# Reading the interface between a minibinder and a CdiI domain

The target is a CdiI C-terminal domain-containing protein from Actinomycetes, possibly a single domain of it. The site spans helices, strands and neighboring loops, and the partner is a 94-residue minibinder.

Target sequence: MDLIFWTVADYSRSWERALRELEASDNSTSCLISSITDPETANFIFCWPIYREGESVHVQNSIIFLDGLEEEFNPQEPWRYVEARSLVDEDGNQISEWSTTVSEVRRFRESIGGQ

Starting binder: QSLIEKLLELLALFLKSEDVSEFGKKILLQTIAQIFLAVVIGENQEFLEKAGYKVELVSISLEDNGLMFEWEVKDENGEVVETIKAFIKLDDDN

Folding the sequences together gives this model.
Amino acid sequence: MDLIFWTVADYSRSWERALRELEASDNSTSCLISSITDPETANFIFCWPIYREGESVHVQNSIIFLDGLEEEFNPQEPWRYVEARSLVDEDGNQISEWSTTVSEVRRFRESIGGQ
Amino acid sequence: QSLIEKLLELLALFLKSEDVSEFGKKILLQTIAQIFLAVVIGENQEFLEKAGYKVELVSISLEDNGLMFEWEVKDENGEVVETIKAFIKLDDDN
């Protein structure tokens, strides 16, 4: 986690917004930015894609390559850059993920943010 | 470093808290793991990923009042070419 461009409070606000996006529907995709440097000069950022399927939530680890984007990166809406959930990568290797529930995600979001 | 010490103190408090969800605890562990990986390999993680290598957290285990983190660097065939380990002491004294 880089703390030069964003403070801890910036990450916390970004995470609260991303988790609200996840709660918006029963089947949704969001992502937590786990490390960001200045997107005007950075080549990539680190994130944790989050996939909701009903009450189940799946979390992966990924990188957003900024030099491949057709538009300017918007850190306020990082979920726009996340690919659909897959259990295998382009080389056929398993993608690591862990699972939790919407209830546990909501408890965390409420603990870091206000209504 | 001072920042790392603050993060470890926060982690120790959250791991013991009944108010922190299991999701929150895992996110904190992943945050600490990512910080220590960056300390060990620096900016080389980004270079490795662009070159087709994958750095994957494969284990978090409790050892002697601390956490052992283990990562594997895999090539494009899924073969492990490197193992990275870091130990974090969870100290609860003042």

At the outset, the binder's second helix lies against target Trp15, Trp48, Trp98 and Phe108, while its third helix meets target Phe44 and Phe46. All structures and binding changes here are computed, not measured. Each variant is built on the best design so far, the incumbent, and compared with it.

## 1. Ser21 and Phe23

With tyrosine in place of Ser21 and threonine in place of Phe23, the binder shows a large predicted loss in affinity. In the incumbent, Ser21, in the loop before helix 2, hydrogen-bonds to the backbone of target Glu104, and Phe23 sits among target Leu19, Trp98, Val105 and Phe108. The variant cannot be placed reliably. Threonine probably underfills that hydrophobic pocket, but either mutation could be responsible.

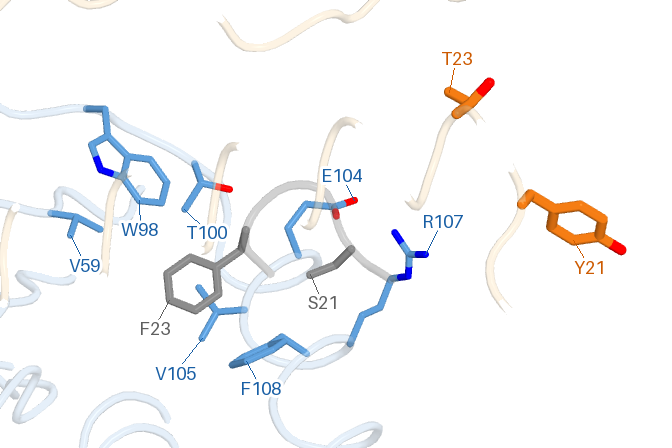
Tyr21 and Thr23 overlaid on the earlier pose near target Trp98, Glu104 and Phe108, with old side chains gray, new ones orange and target residues blue. The close-ups each come from a single predicted structure, whose polar contacts are dashed; the text counts only contacts that most of the models share.

## 2. Ser21 and Lys26

Put aspartate in place of Ser21 and leucine in place of Lys26, and the modelled binder ends up far weaker. No dependable pose emerges. Aspartate would bring a negative charge beside target Glu104, and leucine may fit against target Trp98 less well than the flexible lysine of helix 2. The two effects cannot be separated.

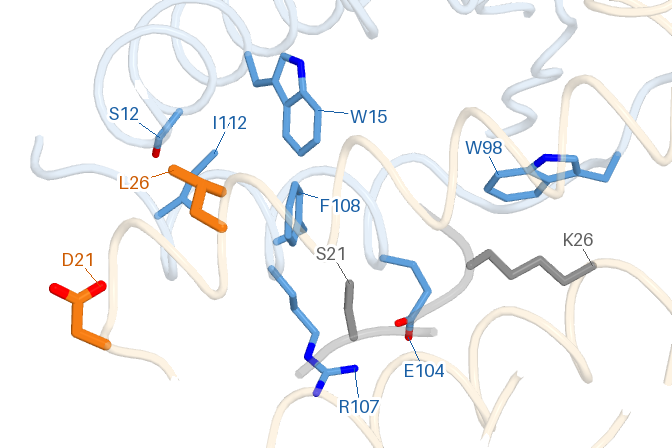
Asp21 and Leu26 overlaid on the earlier pose, with target Trp98, Glu104 and Arg107.

## 3. Leu10 and Val20

With tyrosine in place of Leu10 and leucine in place of Val20, the complex shows essentially unchanged predicted binding. Position 10, in helix 1, makes no lasting target contact with either side chain. In the loop, Val20 only grazes target Arg107, whereas leucine reaches target Phe108. That contact brings no evident net benefit, and neither mutation is kept.

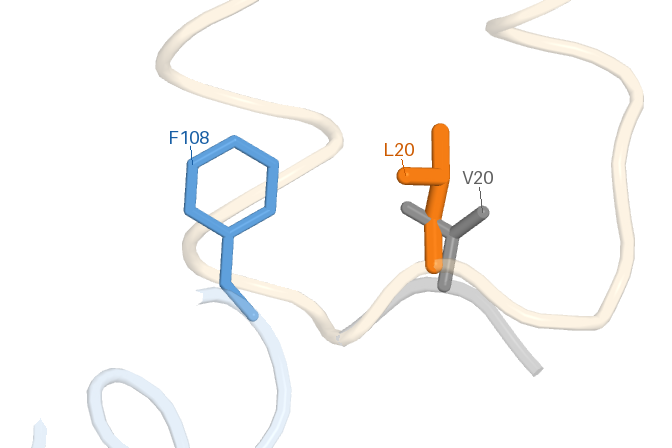
Leucine in place of Val20, beside target Phe108.

## 4. Phe14

The binder with tyrosine in place of Phe14 is predicted to outbind the incumbent. The helix 1 phenylalanine has no consistent partner, but tyrosine rests against target Phe108, as does binder Ile27 now. Hydrogen bonds also appear from the binder's Val20 backbone to target Arg107 and from its Thr31 to target Trp48, while a few packing contacts lapse. The added hydroxyl seems to alter how the binder seats. Tyr14 is carried forward.

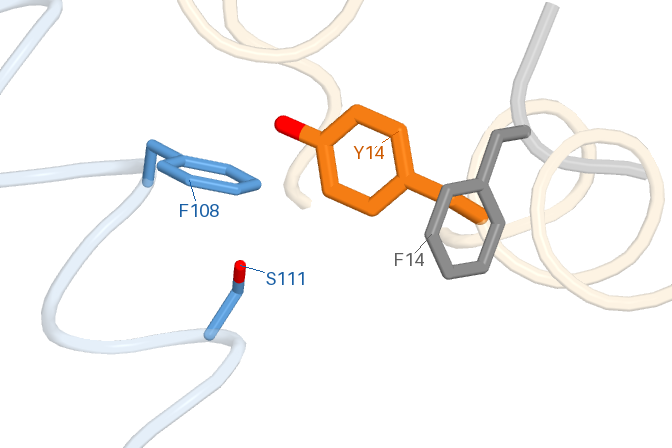
Tyrosine in place of Phe14, with target Phe108 and Ser111.

## 5. Leu28

Histidine in place of Leu28 is unfavorable for predicted binding. Both side chains reach target Phe108 from helix 2, but with histidine present, binder Tyr14 and Ile27 lose touch with that ring. A polar imidazole probably suits this hydrophobic cluster less well than leucine, which stays.

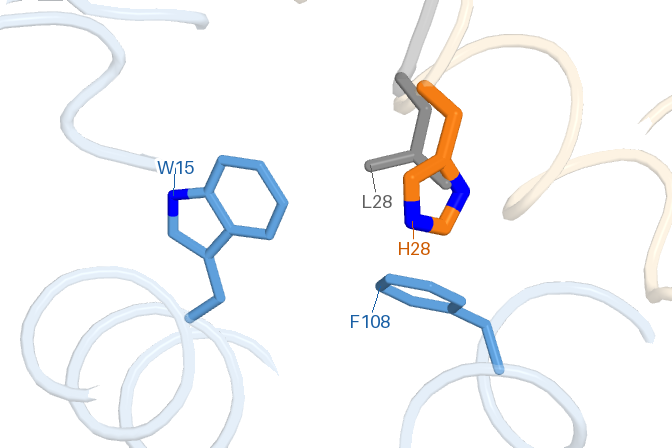
Histidine in place of Leu28, near target Trp15 and Phe108.

## 6. Gln30

With valine in place of Gln30, the binder's computed hold on the target is much weaker. The glutamine lies against target Trp48 and Trp98 and hydrogen-bonds to the latter; the variant's placement is uncertain. Valine is shorter, has no side-chain hydrogen bonding and is a poorer helix former, any of which could matter midway along helix 2.

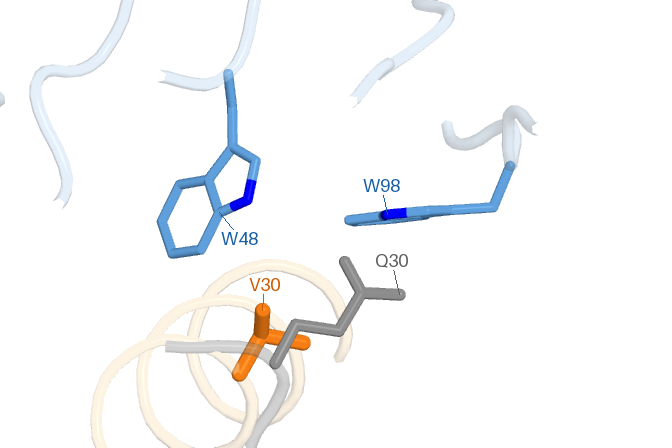
Valine in place of Gln30, with target Trp48 and Trp98.

## 7. Glu56

Isoleucine in place of Glu56 brings a large loss in expected affinity. The glutamate, on strand 1, hydrogen-bonds to target Ser96, while isoleucine finds no stable partner. Farther away, binder Ile27 leaves target Phe108 and binder Thr31 loses its bond to target Trp48. The cost may therefore reflect a broader shift more than the local bond.

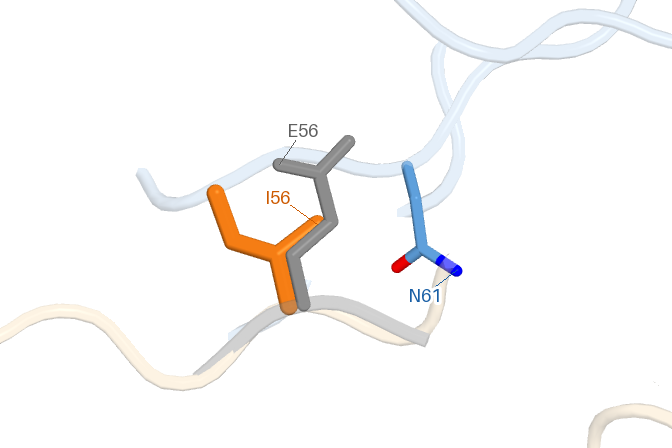
Isoleucine in place of Glu56 near target Asn61, with the old binder overlaid on the new pose.

## 8. Leu3 and Phe23

Put phenylalanine in place of Leu3 and histidine in place of Phe23, and the binder comes out far weaker in the prediction. Its Leu3, in helix 1, normally touches the target's own Leu3, but the variant has no trustworthy pose. Histidine keeps a ring at position 23 yet would bury polar nitrogens in a largely nonpolar pocket. That is a plausible cause, though the mutation at position 3 may contribute.

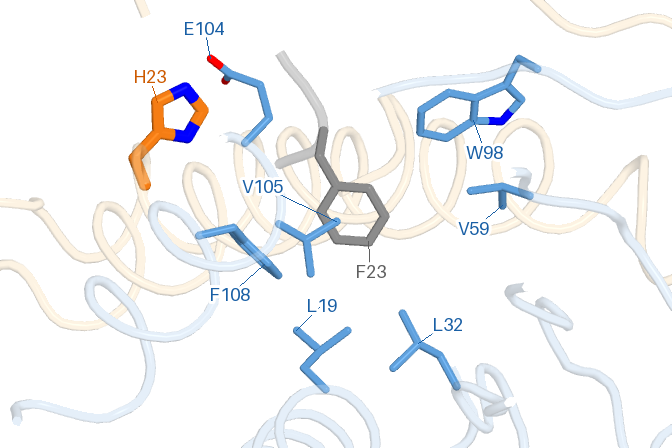
Histidine in place of Phe23, overlaid on the earlier pose among target Leu19, Trp98, Val105 and Phe108.

## 9. Gln34

With arginine in place of Gln34, the modelled complex shows severely impaired binding. In the incumbent, this helix 2 glutamine hydrogen-bonds to target Ser34 and Asn61 and lies against target Phe46 and Trp48. Arginine still touches target Ser34 and Phe46 but makes neither bond. The spot appears to suit a neutral amide better than a long cation.

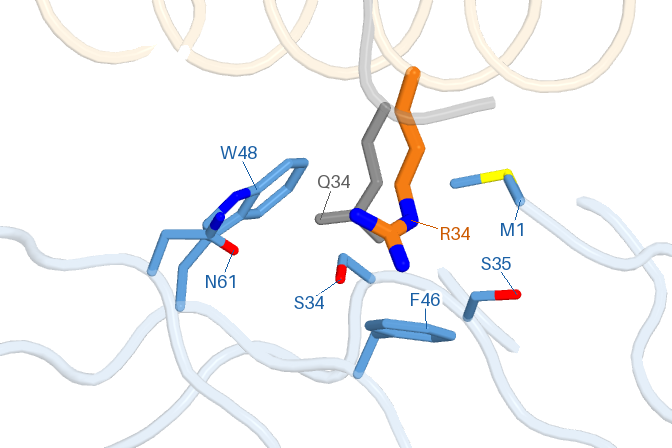
Arginine in place of Gln34, with target Ser34, Phe46, Trp48 and Asn61.

## 10. Lys50 and Glu76

The binder with methionine in place of Lys50 and lysine in place of Glu76 is expected to outbind the incumbent. The local contacts do not explain why. Lys50, in helix 3, gives up a salt bridge to target Asp67 and packing against target Phe65, and methionine merely brushes target Asn43. Loop position 76 keeps its backbone bond to target Asn93, although lysine may better complement nearby target Asp91.

Elsewhere, helix 1 picks up target Ile4 and Val8, and binder Glu56 loses its bond to target Ser96, so that bond seems dispensable. Both mutations are carried forward, with neither credited alone.

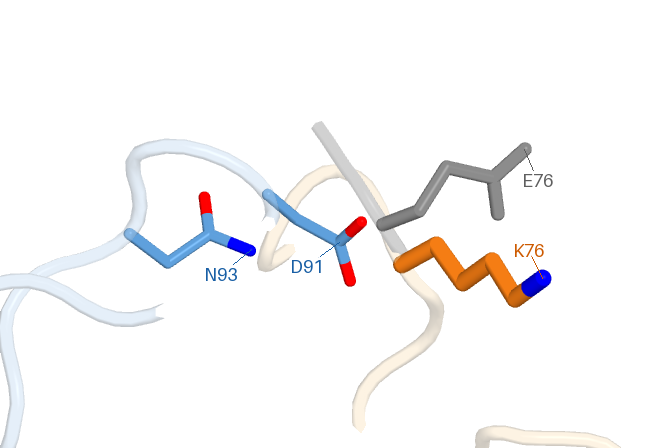
Lysine in place of Glu76, near target Asp91 and Asn93.

## 11. Gly24 and Ile35

Isoleucine in place of Gly24, together with glutamate in place of Ile35, is strongly unfavorable for computed binding. Both original helix 2 residues only skim the target, the glycine at Phe108 and the isoleucine at Ser34 and Ser35. The variant yields no reliable complex. There may be no room for a branched side chain at position 24, though the new charge could also hurt.

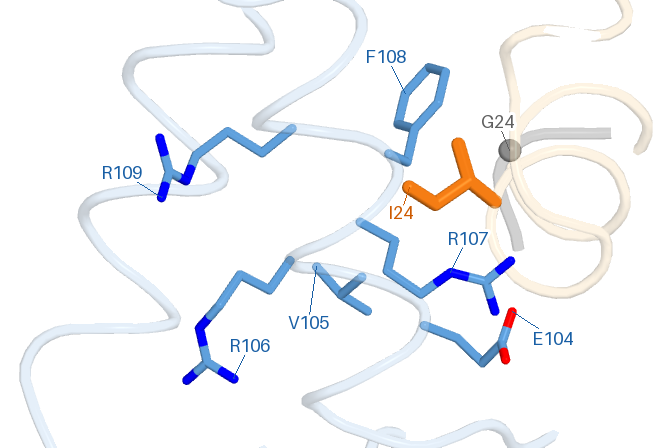
Isoleucine in place of Gly24, overlaid on the earlier pose beside target Glu104 through Arg109.

## 12. Thr31

With phenylalanine in place of Thr31, the binder's predicted grip is weaker. The helix 2 threonine touches target Trp15 and Ser34 and hydrogen-bonds to target Trp48. The ring keeps Trp15 and reaches target Met1 and Tyr11, but forfeits the bond, and helix 1 loses target Ile4 and Val8. The added bulk apparently displaces more than it supplies.

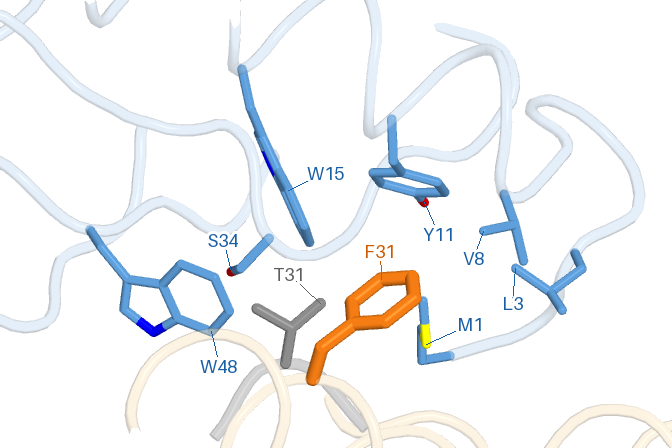
Phenylalanine in place of Thr31, with target Met1, Tyr11, Trp15 and Trp48.

## 13. Ser2 and Phe23

With phenylalanine in place of Ser2 and valine in place of Phe23, predicted affinity falls sharply. Binder Ser2 has no regular contact to lose, so suspicion falls on position 23, although the variant's pose is too uncertain to confirm it. Valine is hydrophobic but small, suggesting that the pocket also calls for volume.

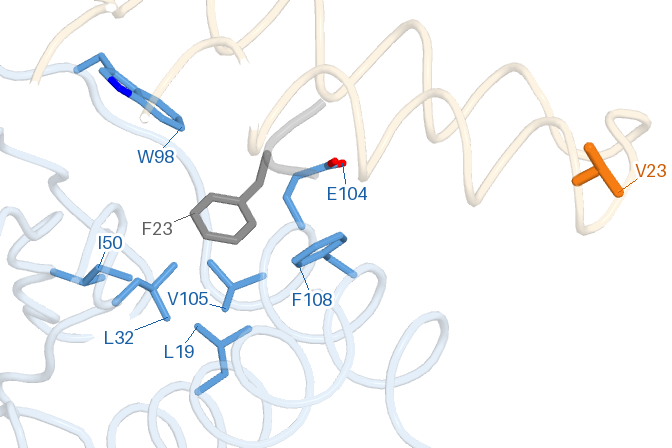
Valine in place of Phe23, overlaid on the earlier pose among target Leu19, Ile50, Trp98 and Phe108.

## 14. Ser21

Put tyrosine in place of Ser21, this time alone, and the modelled binder ends up much weaker. Tyrosine still touches target Arg107 but loses serine's hydrogen bond and packing with target Glu104. Binder Tyr14 also leaves target Phe108. Since this mutation is costly by itself, the first variant's loss cannot be assigned to Thr23 alone.

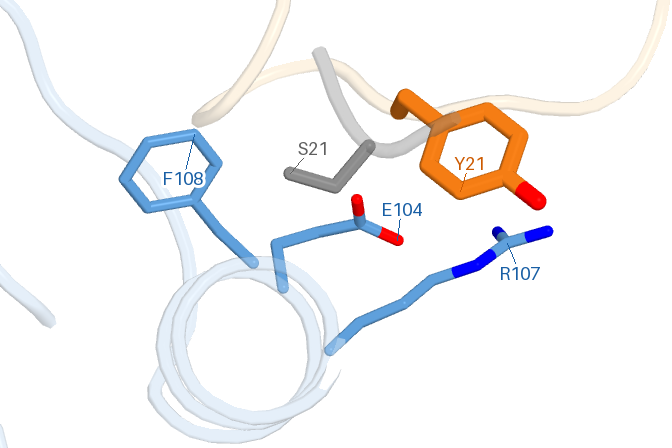
Tyrosine in place of Ser21, with target Glu104, Arg107 and Phe108.

## 15. Ser21 again

With arginine in place of Ser21, the complex shows greatly impaired predicted binding. Arginine keeps none of serine's contacts, despite the acidic target Glu104, and binder Asp19 loses its salt bridge to target Arg107. Taken with tyrosine and aspartate, this suggests the position needs a small hydrogen-bond donor that can approach the target backbone.

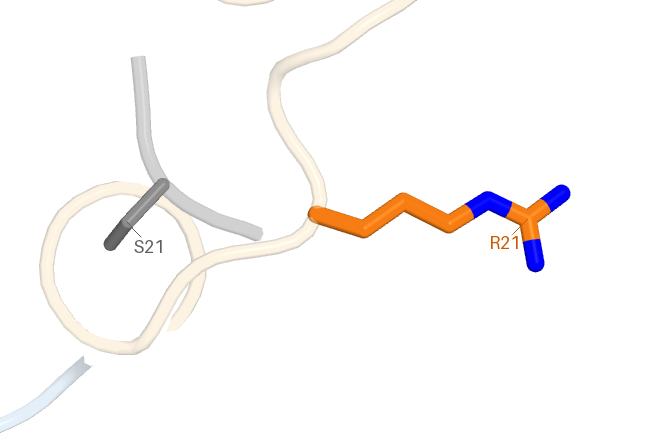
Arginine in place of Ser21, with the old binder overlaid on the new pose and no target residue near enough to draw.

## 16. Glu49

The binder with valine in place of Glu49 is predicted to outbind the incumbent. The helix 3 glutamate holds a charge against target Phe44, Phe46 and Ile63. Valine retains those partners and adds target Phe65, while binder Met50 now settles onto target Phe44 and Phe65. A nonpolar helix face probably matches this patch better, and Val49 is kept.

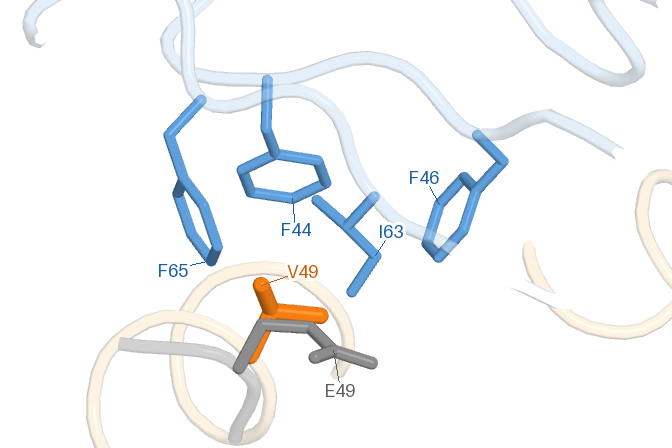
Valine in place of Glu49, with target Phe44, Phe46, Ile63 and Phe65.

## 17. Ile27

Leucine in place of Ile27 is unfavorable for modelled binding. From helix 2, both isomers touch target Trp15, Leu32, Trp48 and Phe108. However, binder Leu28 leaves target Phe108, and binder Asp19 trades its salt bridge to target Arg107 for a backbone hydrogen bond. The different branching may nudge the neighbors out of position, and isoleucine stays.

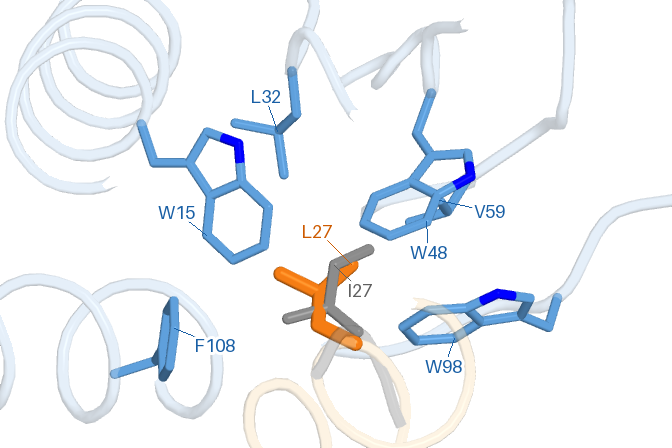
Leucine in place of Ile27, among target Trp15, Leu32, Trp48 and Phe108.

## The resulting design and what the target favors

The best design is variant 16, which carries Tyr14, Val49, Met50 and Lys76 and is predicted to bind far better than the starting binder.

Final sequence: QSLIEKLLELLALYLKSEDVSEFGKKILLQTIAQIFLAVVIGENQEFLVMAGYKVELVSISLEDNGLMFEWEVKDKNGEVVETIKAFIKLDDDN

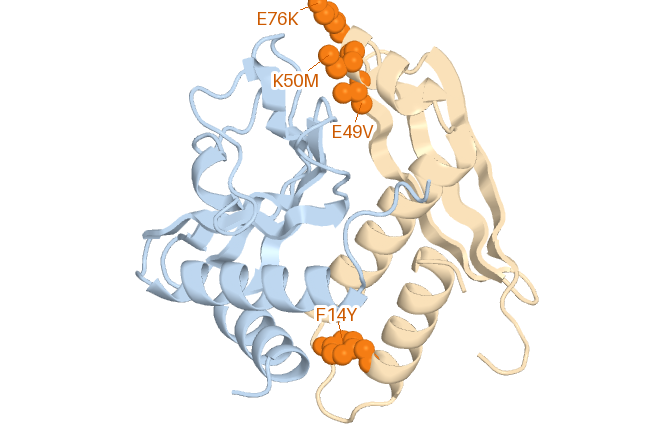
The final complex, with the target pale blue, the binder pale orange and side chains that differ from the start as orange spheres.

The predictions favor a closely fitted hydrophobic center, with binder Phe23 filling the pocket lined by target Leu19, Trp98 and Val105, and binder Tyr14, Ile27 and Leu28 gathered around target Phe108. The case for Phe23 rests on its contacts and on paired mutations. On helix 3, they favor nonpolar side chains such as Val49 and Met50 against the target's Phe44 and Phe65 patch.

Around these, the preferred binder residues are polar: a small serine at 21 for the target's Glu104 backbone, glutamine at 30 and threonine at 31 to bond with the target's tryptophans, a neutral amide at 34 and glutamate at 56. The predictions argue against bulk at 21 or 31, smaller or more polar residues at 23, histidine at 28 and arginine at 34. At position 27, even an isomer of isoleucine lowers predicted binding.